Mutating a nanobody against a Bacillaceae Dabb family protein

Target, a Dabb family protein from Bacillaceae (possibly one domain of it): MVEHLTFINFGNEEIEDKKVDLIDKIKAFNNHIPGVIDAQAGENFKEGFDFGISIRFKDKKSFEEYIPHPKHQEVASLLREMEMSDFTVVDFEF

Starting nanobody, numbered sequentially along the chain: QVQLQESGGGLVQAGGSLRLSCAASGTTSSIRIMGWYRQAPGKEREFVAAIHYQGLTLYADSVKGRFTISRDNAKNTVYLQMNSLKPEDTAVYYCAVSFDDRFRGGKFDYWGQGTQVTVSS

Predicted complex (target, then binder):
Amino acid sequence: MVEHLTFINFGNEEIEDKKVDLIDKIKAFNNHIPGVIDAQAGENFKEGFDFGISIRFKDKKSFEEYIPHPKHQEVASLLREMEMSDFTVVDFEF
Amino acid sequence: QVQLQESGGGLVQAGGSLRLSCAASGTTSSIRIMGWYRQAPGKEREFVAAIHYQGLTLYADSVKGRFTISRDNAKNTVYLQMNSLKPEDTAVYYCAVSFDDRFRGGKFDYWGQGTQVTVSS
């Protein structure tokens, strides 16, 4: 399995409606993207990065096919509108 | 070592568009972040835009809404579509790449030679 973790800071505080839409779209990935086992997203309730995304894939192949997938690209476009100021990614196999 | 080749610069009138390209070669490892910086005469090099392998994007405030960064992972190539160009966009544009998944405000390991963009009023 592959766990794909993304942590994001937003530069704009006037994006709350977009955060709800973002969370809903990510949580729906396992219904629309082959090989996604689970997908979760939410605001950080502590200090540090503002927002976290966790996506679990069946294998590395499913993860690579996710990158060009239209439903993933839809989320990437929404994130562009939300004006990210920083990000980091951690990917690991288990 | 990684080699970067920029193309697509030139002279354009204000309000016009240009598309920059940069192809990376000399590596079998996945390039994590590709980006664009620019330097105007007498000014320090400044961040323009960056894109992660997965499509995460960052833009400088001065170019948001006008510039679009994209990449083709299979070709190790990054693009910068520059629309609604202003004289203030005149600079040498540099391609840069990183093998780190963290964005760090312009800490890139490999740089291109630059391509000139000139916007006339």

All structures and outcomes here are computed predictions, and real binding may differ.

1. Q: The starting nanobody is the first template, the design each mutant is built on and compared with. Its Tyr53 hydrogen-bonds to target Glu64, and its Gly55 grazes target Ala76. What do Tyr53 to Gly and Gly55 to Val, both in CDR2, do? A: The modelled interaction gets much weaker. No reliable bound structure emerges. Losing the tyrosine's bond or crowding the loop with valine could be responsible.

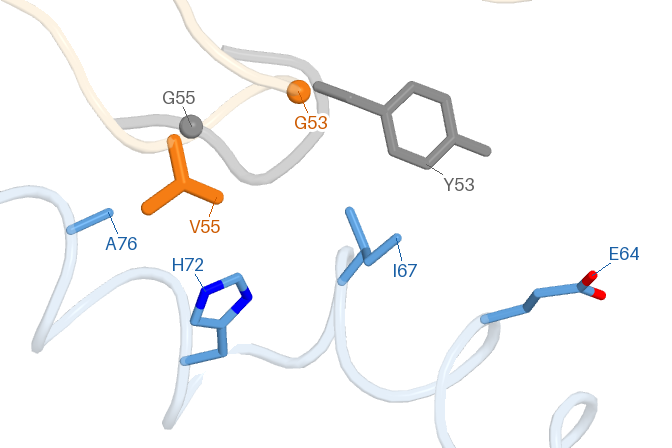
Tyr53 to Gly and Gly55 to Val, with old side chains gray, new ones orange, and target Glu64, Ile67, His72 and Ala76 blue. Only one of the repeated predictions is pictured each time, with dashes for its possible hydrogen bonds; a bond that most other predictions lack is treated as absent in the text.

2. Q: Leu58 in CDR2 rests against target Met84, Ser85 and Phe87. How does Leu58 to Arg fare? A: It is predicted to be strongly deleterious. The nanobody cannot be placed with confidence, perhaps because a long, charged side chain suits this largely nonpolar patch poorly.

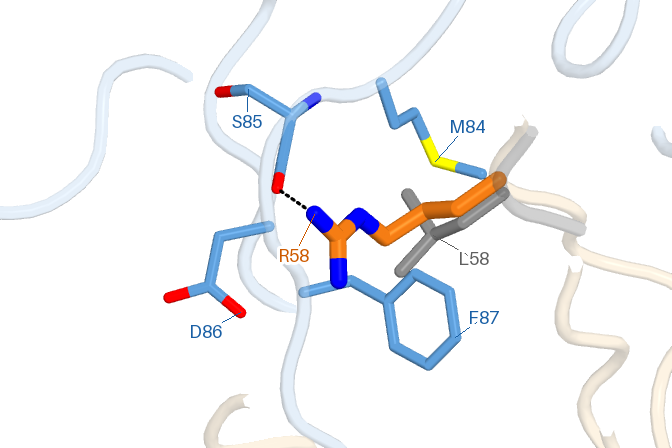
Leu58 to Arg, beside target Met84, Ser85, Asp86 and Phe87.

3. Q: What about Leu58 to Val, on that same patch? A: The modelled interaction gets much stronger, and this mutant becomes the template. Val58 touches target Ser85 and Phe87, while nanobody Thr57 now meets target Arg80. A shorter, beta-branched side chain may let this stretch settle closer.

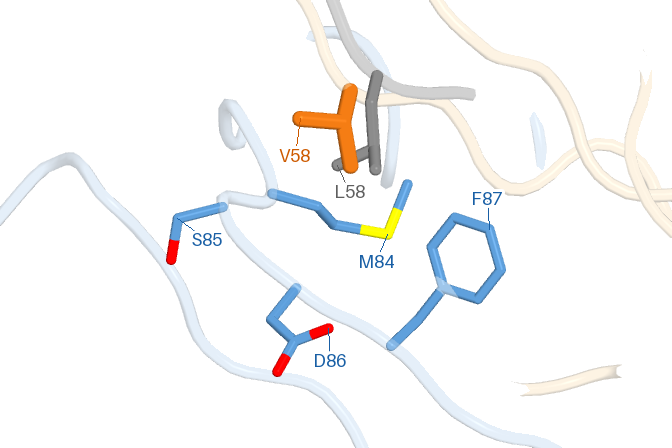
Leu58 to Val, beside target Met84, Ser85, Asp86 and Phe87.

4. Q: In CDR2, Gly55 only brushes target Arg80, while Thr57 lies against it. What follows from Gly55 to His with Thr57 to Glu? A: The pair is predicted to be beneficial, and both mutations enter the template. Glu57 forms a salt bridge with Arg80, and His55 lightly touches target Ile67, His72, Gln73 and Ala76. Nanobody Gln54 trades a hydrogen bond to target Thr6 for one to Asp91 and gains contact with Phe63 and Ile67. Charge pairing plausibly helps, though neither mutation is tested alone.

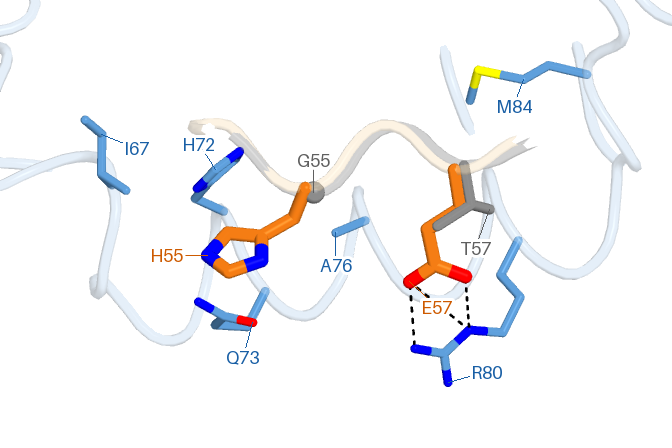
Gly55 to His and Thr57 to Glu, with target His72, Gln73, Ala76 and Arg80.

5. Q: Gln54 in CDR2 hydrogen-bonds to target His4 and Asp91, contacts Phe63 and Ile67, and has a backbone hydrogen bond with His72. What does Gln54 to Tyr do? A: It is predicted to be neutral, so the template stays. Tyr54 loses the bond to His4 but keeps the other contacts and reaches target Val89, which nanobody His52 releases. Gains and losses may cancel.

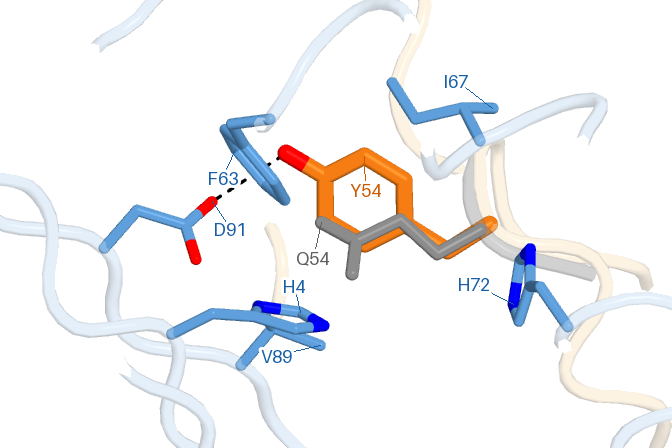
Gln54 to Tyr, among target His4, Phe63, Ile67, His72, Val89 and Asp91.

6. Q: Tyr53 in CDR2 bonds to target Glu64 and touches Ile67. Phe103 in CDR3 lies against target Phe87, their backbones hydrogen-bonded. What happens with Tyr53 to Leu and Phe103 to Met? A: The modelled interaction weakens greatly, leaving no dependable complex. Nonpolar character alone may not replace these aromatic residues, but either mutation could be the cause.

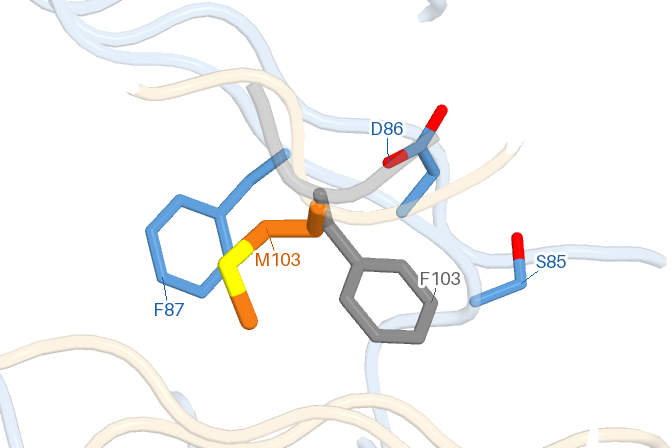
Phe103 to Met, with target Ser85, Asp86 and Phe87.

7. Q: Leu56 in CDR2 nestles against target Thr6, Met84 and Phe87. What is the effect of Leu56 to Ile? A: The prediction is strongly deleterious. Ile56 misses Thr6, and nanobody Gln54 loses its contact with target Ile67 and its bond to Asp91. Since the two side chains are isomers, shape probably matters here.

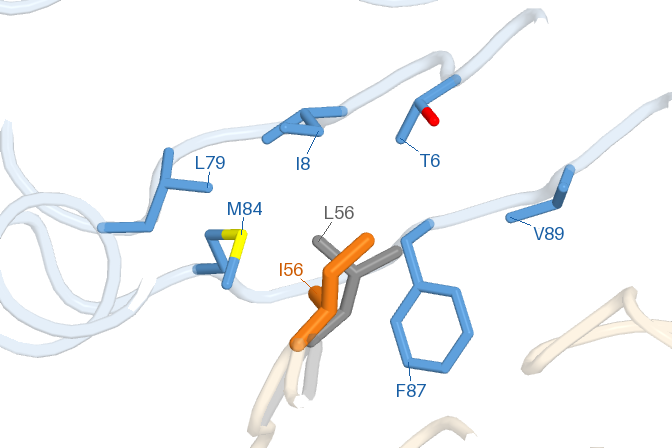
Leu56 to Ile, among target Thr6, Ile8, Leu79, Met84 and Phe87.

8. Q: Nanobody Leu56 and Phe103 both contact target Phe87. How does Leu56 to Ala with Phe103 to His turn out? A: A much weaker modelled interaction results, with no trustworthy placement. Alanine may leave a gap and histidine brings a more polar ring, but their effects cannot be separated.

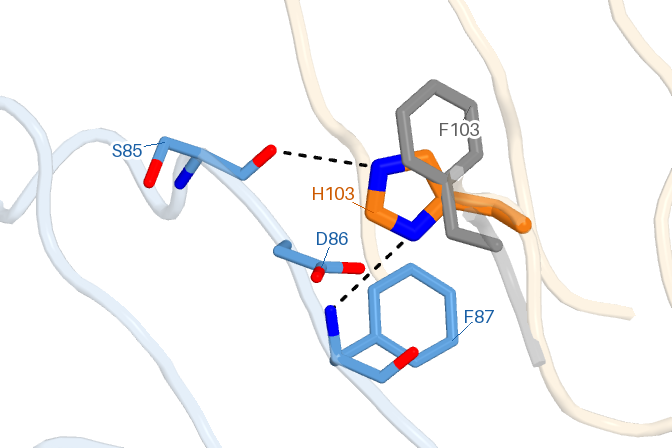
Phe103 to His, with target Ser85, Asp86 and Phe87.

9. Q: In the template's CDR2, Leu56 and Val58 share target Met84 and Phe87, and touch Thr6 and Ser85 respectively. What comes of Leu56 to Ile with Val58 to Leu? A: Together they are predicted to be strongly deleterious. Those contacts persist, Leu58 adds target Asp86, and nanobody Arg104 swaps its backbone bond with Asp86 for a salt bridge. The contacts do not explain the drop, though each new residue was disfavored in an earlier single comparison.

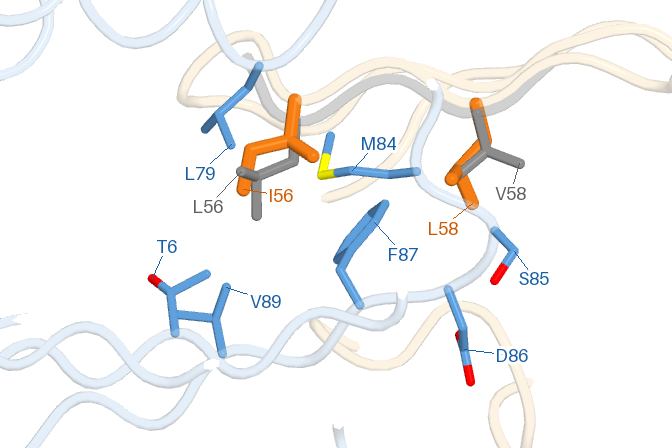
Leu56 to Ile and Val58 to Leu, with target Thr6, Met84, Ser85, Asp86 and Phe87.

10. Q: Arg102 in CDR3 leans on target Thr88. What does Arg102 to Pro change? A: The modelled interaction becomes far weaker. Pro102 makes no consistent contact. Despite new contacts elsewhere, the salt bridges from nanobody Arg32 and Lys64 to target Asp91 and Glu83 disappear. Proline's rigid backbone may reshape the loop and shift the nanobody.

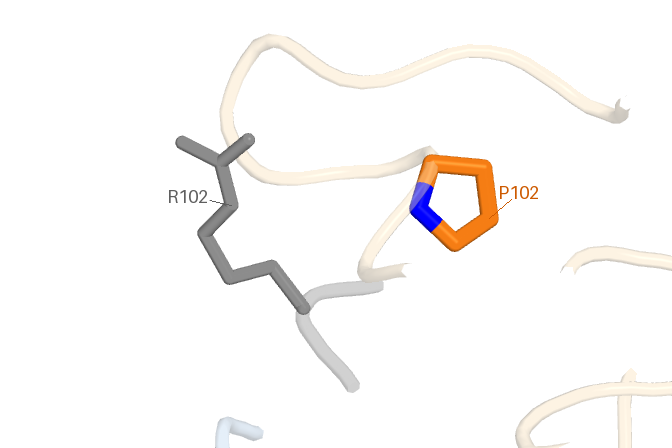
Arg102 to Pro, with the old nanobody laid onto the new pose and no target residue near enough to draw.

11. Q: How does Leu56 to His fare, where the CDR2 leucine meets target Thr6, Met84 and Phe87? A: It is predicted to be highly deleterious. His56 reaches the same residues, but nanobody Gln54 loses its bond to target Asp91, and Val58 leaves target Met84. A flat, polar ring probably fits this site poorly.

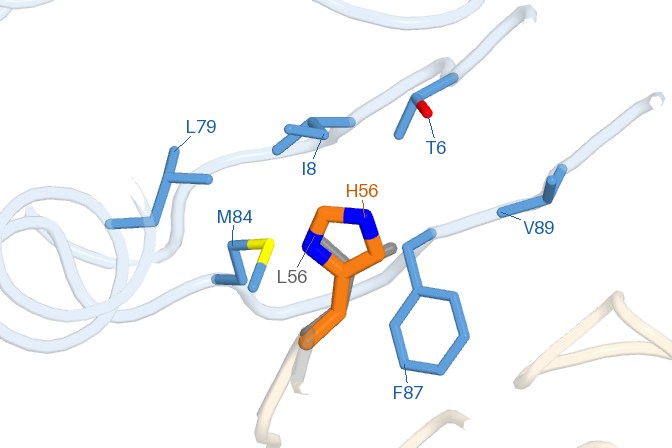
Leu56 to His, among target Thr6, Ile8, Leu79, Met84 and Phe87.

12. Q: Ile33 in CDR1 contacts target Phe87, and Tyr59 in CDR2 skims target Arg80. What do Ile33 to Val and Tyr59 to Leu do? A: The modelled interaction gets weaker. Val33 still meets Phe87, while Leu59 has no stable contact. Nanobody Gln54 loses its bond to target Asp91, though Arg104 gains a salt bridge with target Asp86. Either smaller side chain might loosen the packing.

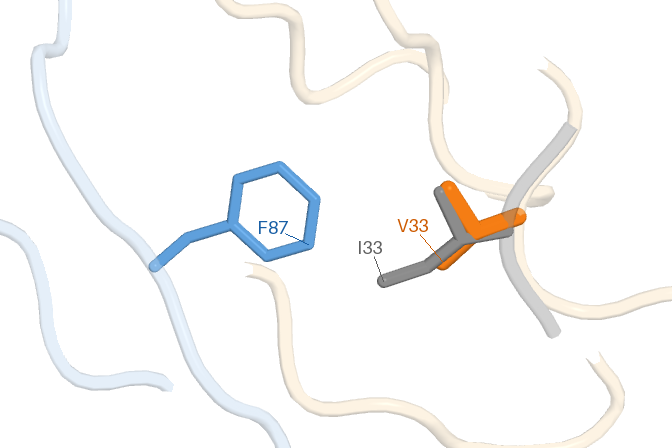
Ile33 to Val, beside target Phe87.

13. Q: What results from Leu56 to Val with Phe103 to Lys, changing CDR2 and CDR3 residues that touch target Phe87? A: This mutant is predicted to be strongly deleterious, and its placement is uncertain. A shortened side chain at 56, a charge beside the target's aromatic ring, or both may be to blame.

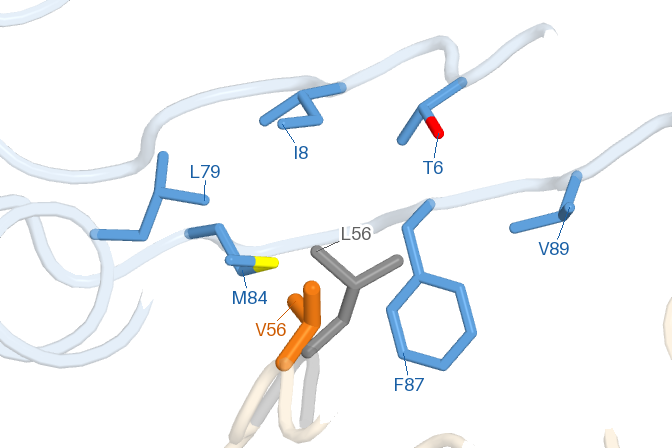
Leu56 to Val, with the mutant laid onto the earlier design's pose, among target Thr6, Met84 and Phe87.

14. Q: In CDR2, Gln54 bonds with target His4, His72 and Asp91, while His55 lightly touches the helical surface around target Gln73. What about Gln54 to Arg with His55 to Lys? A: The modelled interaction weakens sharply. Arg54 forms a salt bridge with Asp91 but lacks the bonds to His4 and His72, and Lys55 finds no lasting partner. The new charge pair apparently cannot offset these losses.

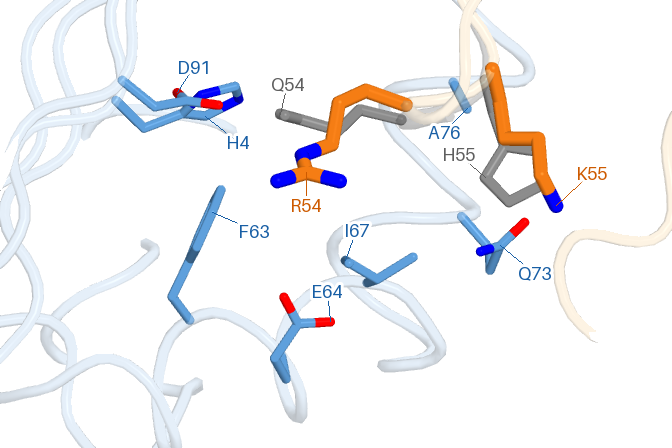
Gln54 to Arg and His55 to Lys, with target His4, Phe63, Ile67, Gln73 and Asp91.

15. Q: Nanobody Gln54 has those same bonds, and Arg104 in CDR3 lies against target Asp86 with a backbone hydrogen bond. What follows from Gln54 to Ile with Arg104 to Ser? A: The modelled interaction gets stronger, making this the template. Ile54 contacts target His4 and Ile67 and keeps the backbone bond with His72, while Ser104 keeps its backbone bond and adds another hydrogen bond to Asp86. Either mutation may supply the gain, and glutamine's side-chain bonds seem dispensable.

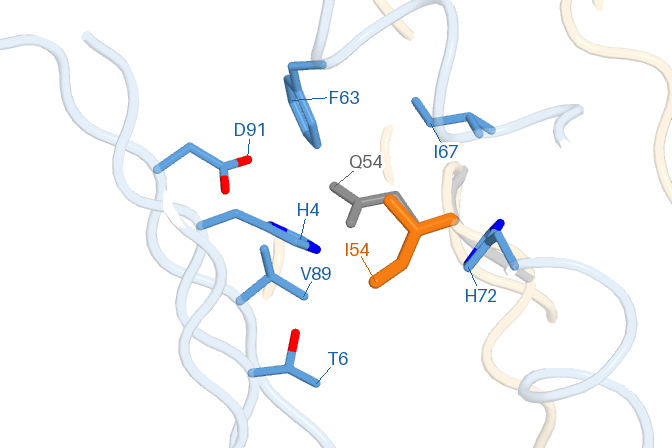
Gln54 to Ile, among target His4, Phe63, Ile67, His72 and Asp91.

16. Q: Val58 in CDR2 sits on target Met84, Ser85 and Phe87. What does Val58 to Ile do? A: The modelled interaction is essentially unchanged, and the template keeps valine. Ile58 retains those contacts and adds target Asp86. Given leucine's poorer showing, branching near the backbone may matter more than size.

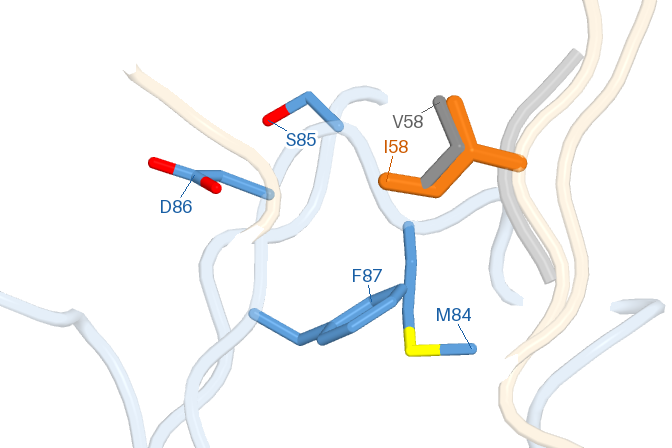
Val58 to Ile, beside target Met84, Ser85, Asp86 and Phe87.

17. Q: Nanobody Leu56 touches target Thr6, Met84 and Phe87, and Phe103 touches target Asp86 and Phe87. How does Leu56 to Val with Phe103 to Ala fare? A: The predicted effect is strongly deleterious. Val56 misses Thr6, Ala103 keeps its packing and backbone bond with Phe87 but leaves Asp86, and nanobody Ile54 loses target Ile67. New contacts, including a salt bridge from nanobody Arg102 to Asp86, seemingly cannot replace the lost nonpolar bulk.

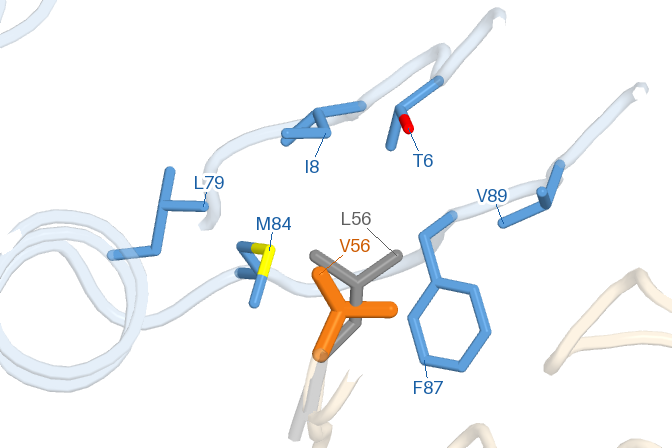
Leu56 to Val, among target Thr6, Ile8, Leu79, Met84 and Phe87.

The best design is mutant 15, which carries Gln54 to Ile, Gly55 to His, Thr57 to Glu, Leu58 to Val and Arg104 to Ser. Its interface is confidently modelled, and its predicted interaction is much stronger than that of the starting nanobody.

Final sequence: QVQLQESGGGLVQAGGSLRLSCAASGTTSSIRIMGWYRQAPGKEREFVAAIHYIHLEVYADSVKGRFTISRDNAKNTVYLQMNSLKPEDTAVYYCAVSFDDRFSGGKFDYWGQGTQVTVSS

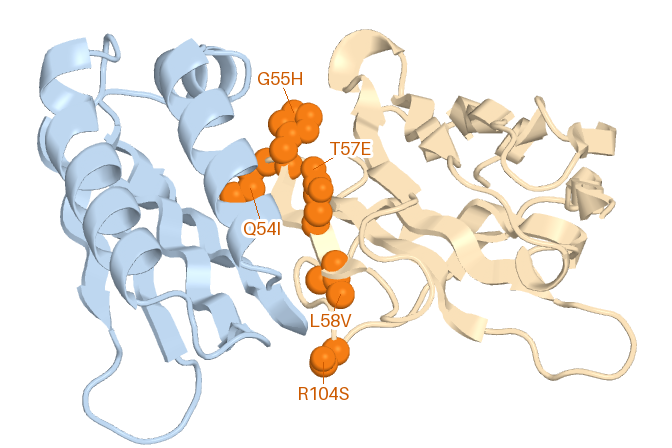
The final complex, with the target pale blue, the nanobody pale orange and the side chains that differ from the start as orange spheres.

What does this target want from a binder? The predictions favor closely fitted nonpolar side chains around target Phe87 and Met84, supplied by nanobody Ile33, His52, Leu56, Val58 and Phe103. Single mutations give the clearest evidence: leucine over isoleucine or histidine at 56, and valine or isoleucine over leucine or arginine at 58. They also favor keeping aromatic Tyr53 and Phe103, although these change only in paired mutants.

Around that core, the favored design has an acidic residue at 57 facing target Arg80, histidine at 55, an uncharged residue at 54 that preserves the backbone bond with target His72, and a small hydrogen-bonding residue at 104 beside target Asp86. These preferences rest mostly on paired mutations. The predictions argue against proline at 102, positive charges at 54 and 55 together, and shrinking both 56 and 103 or both 33 and 59.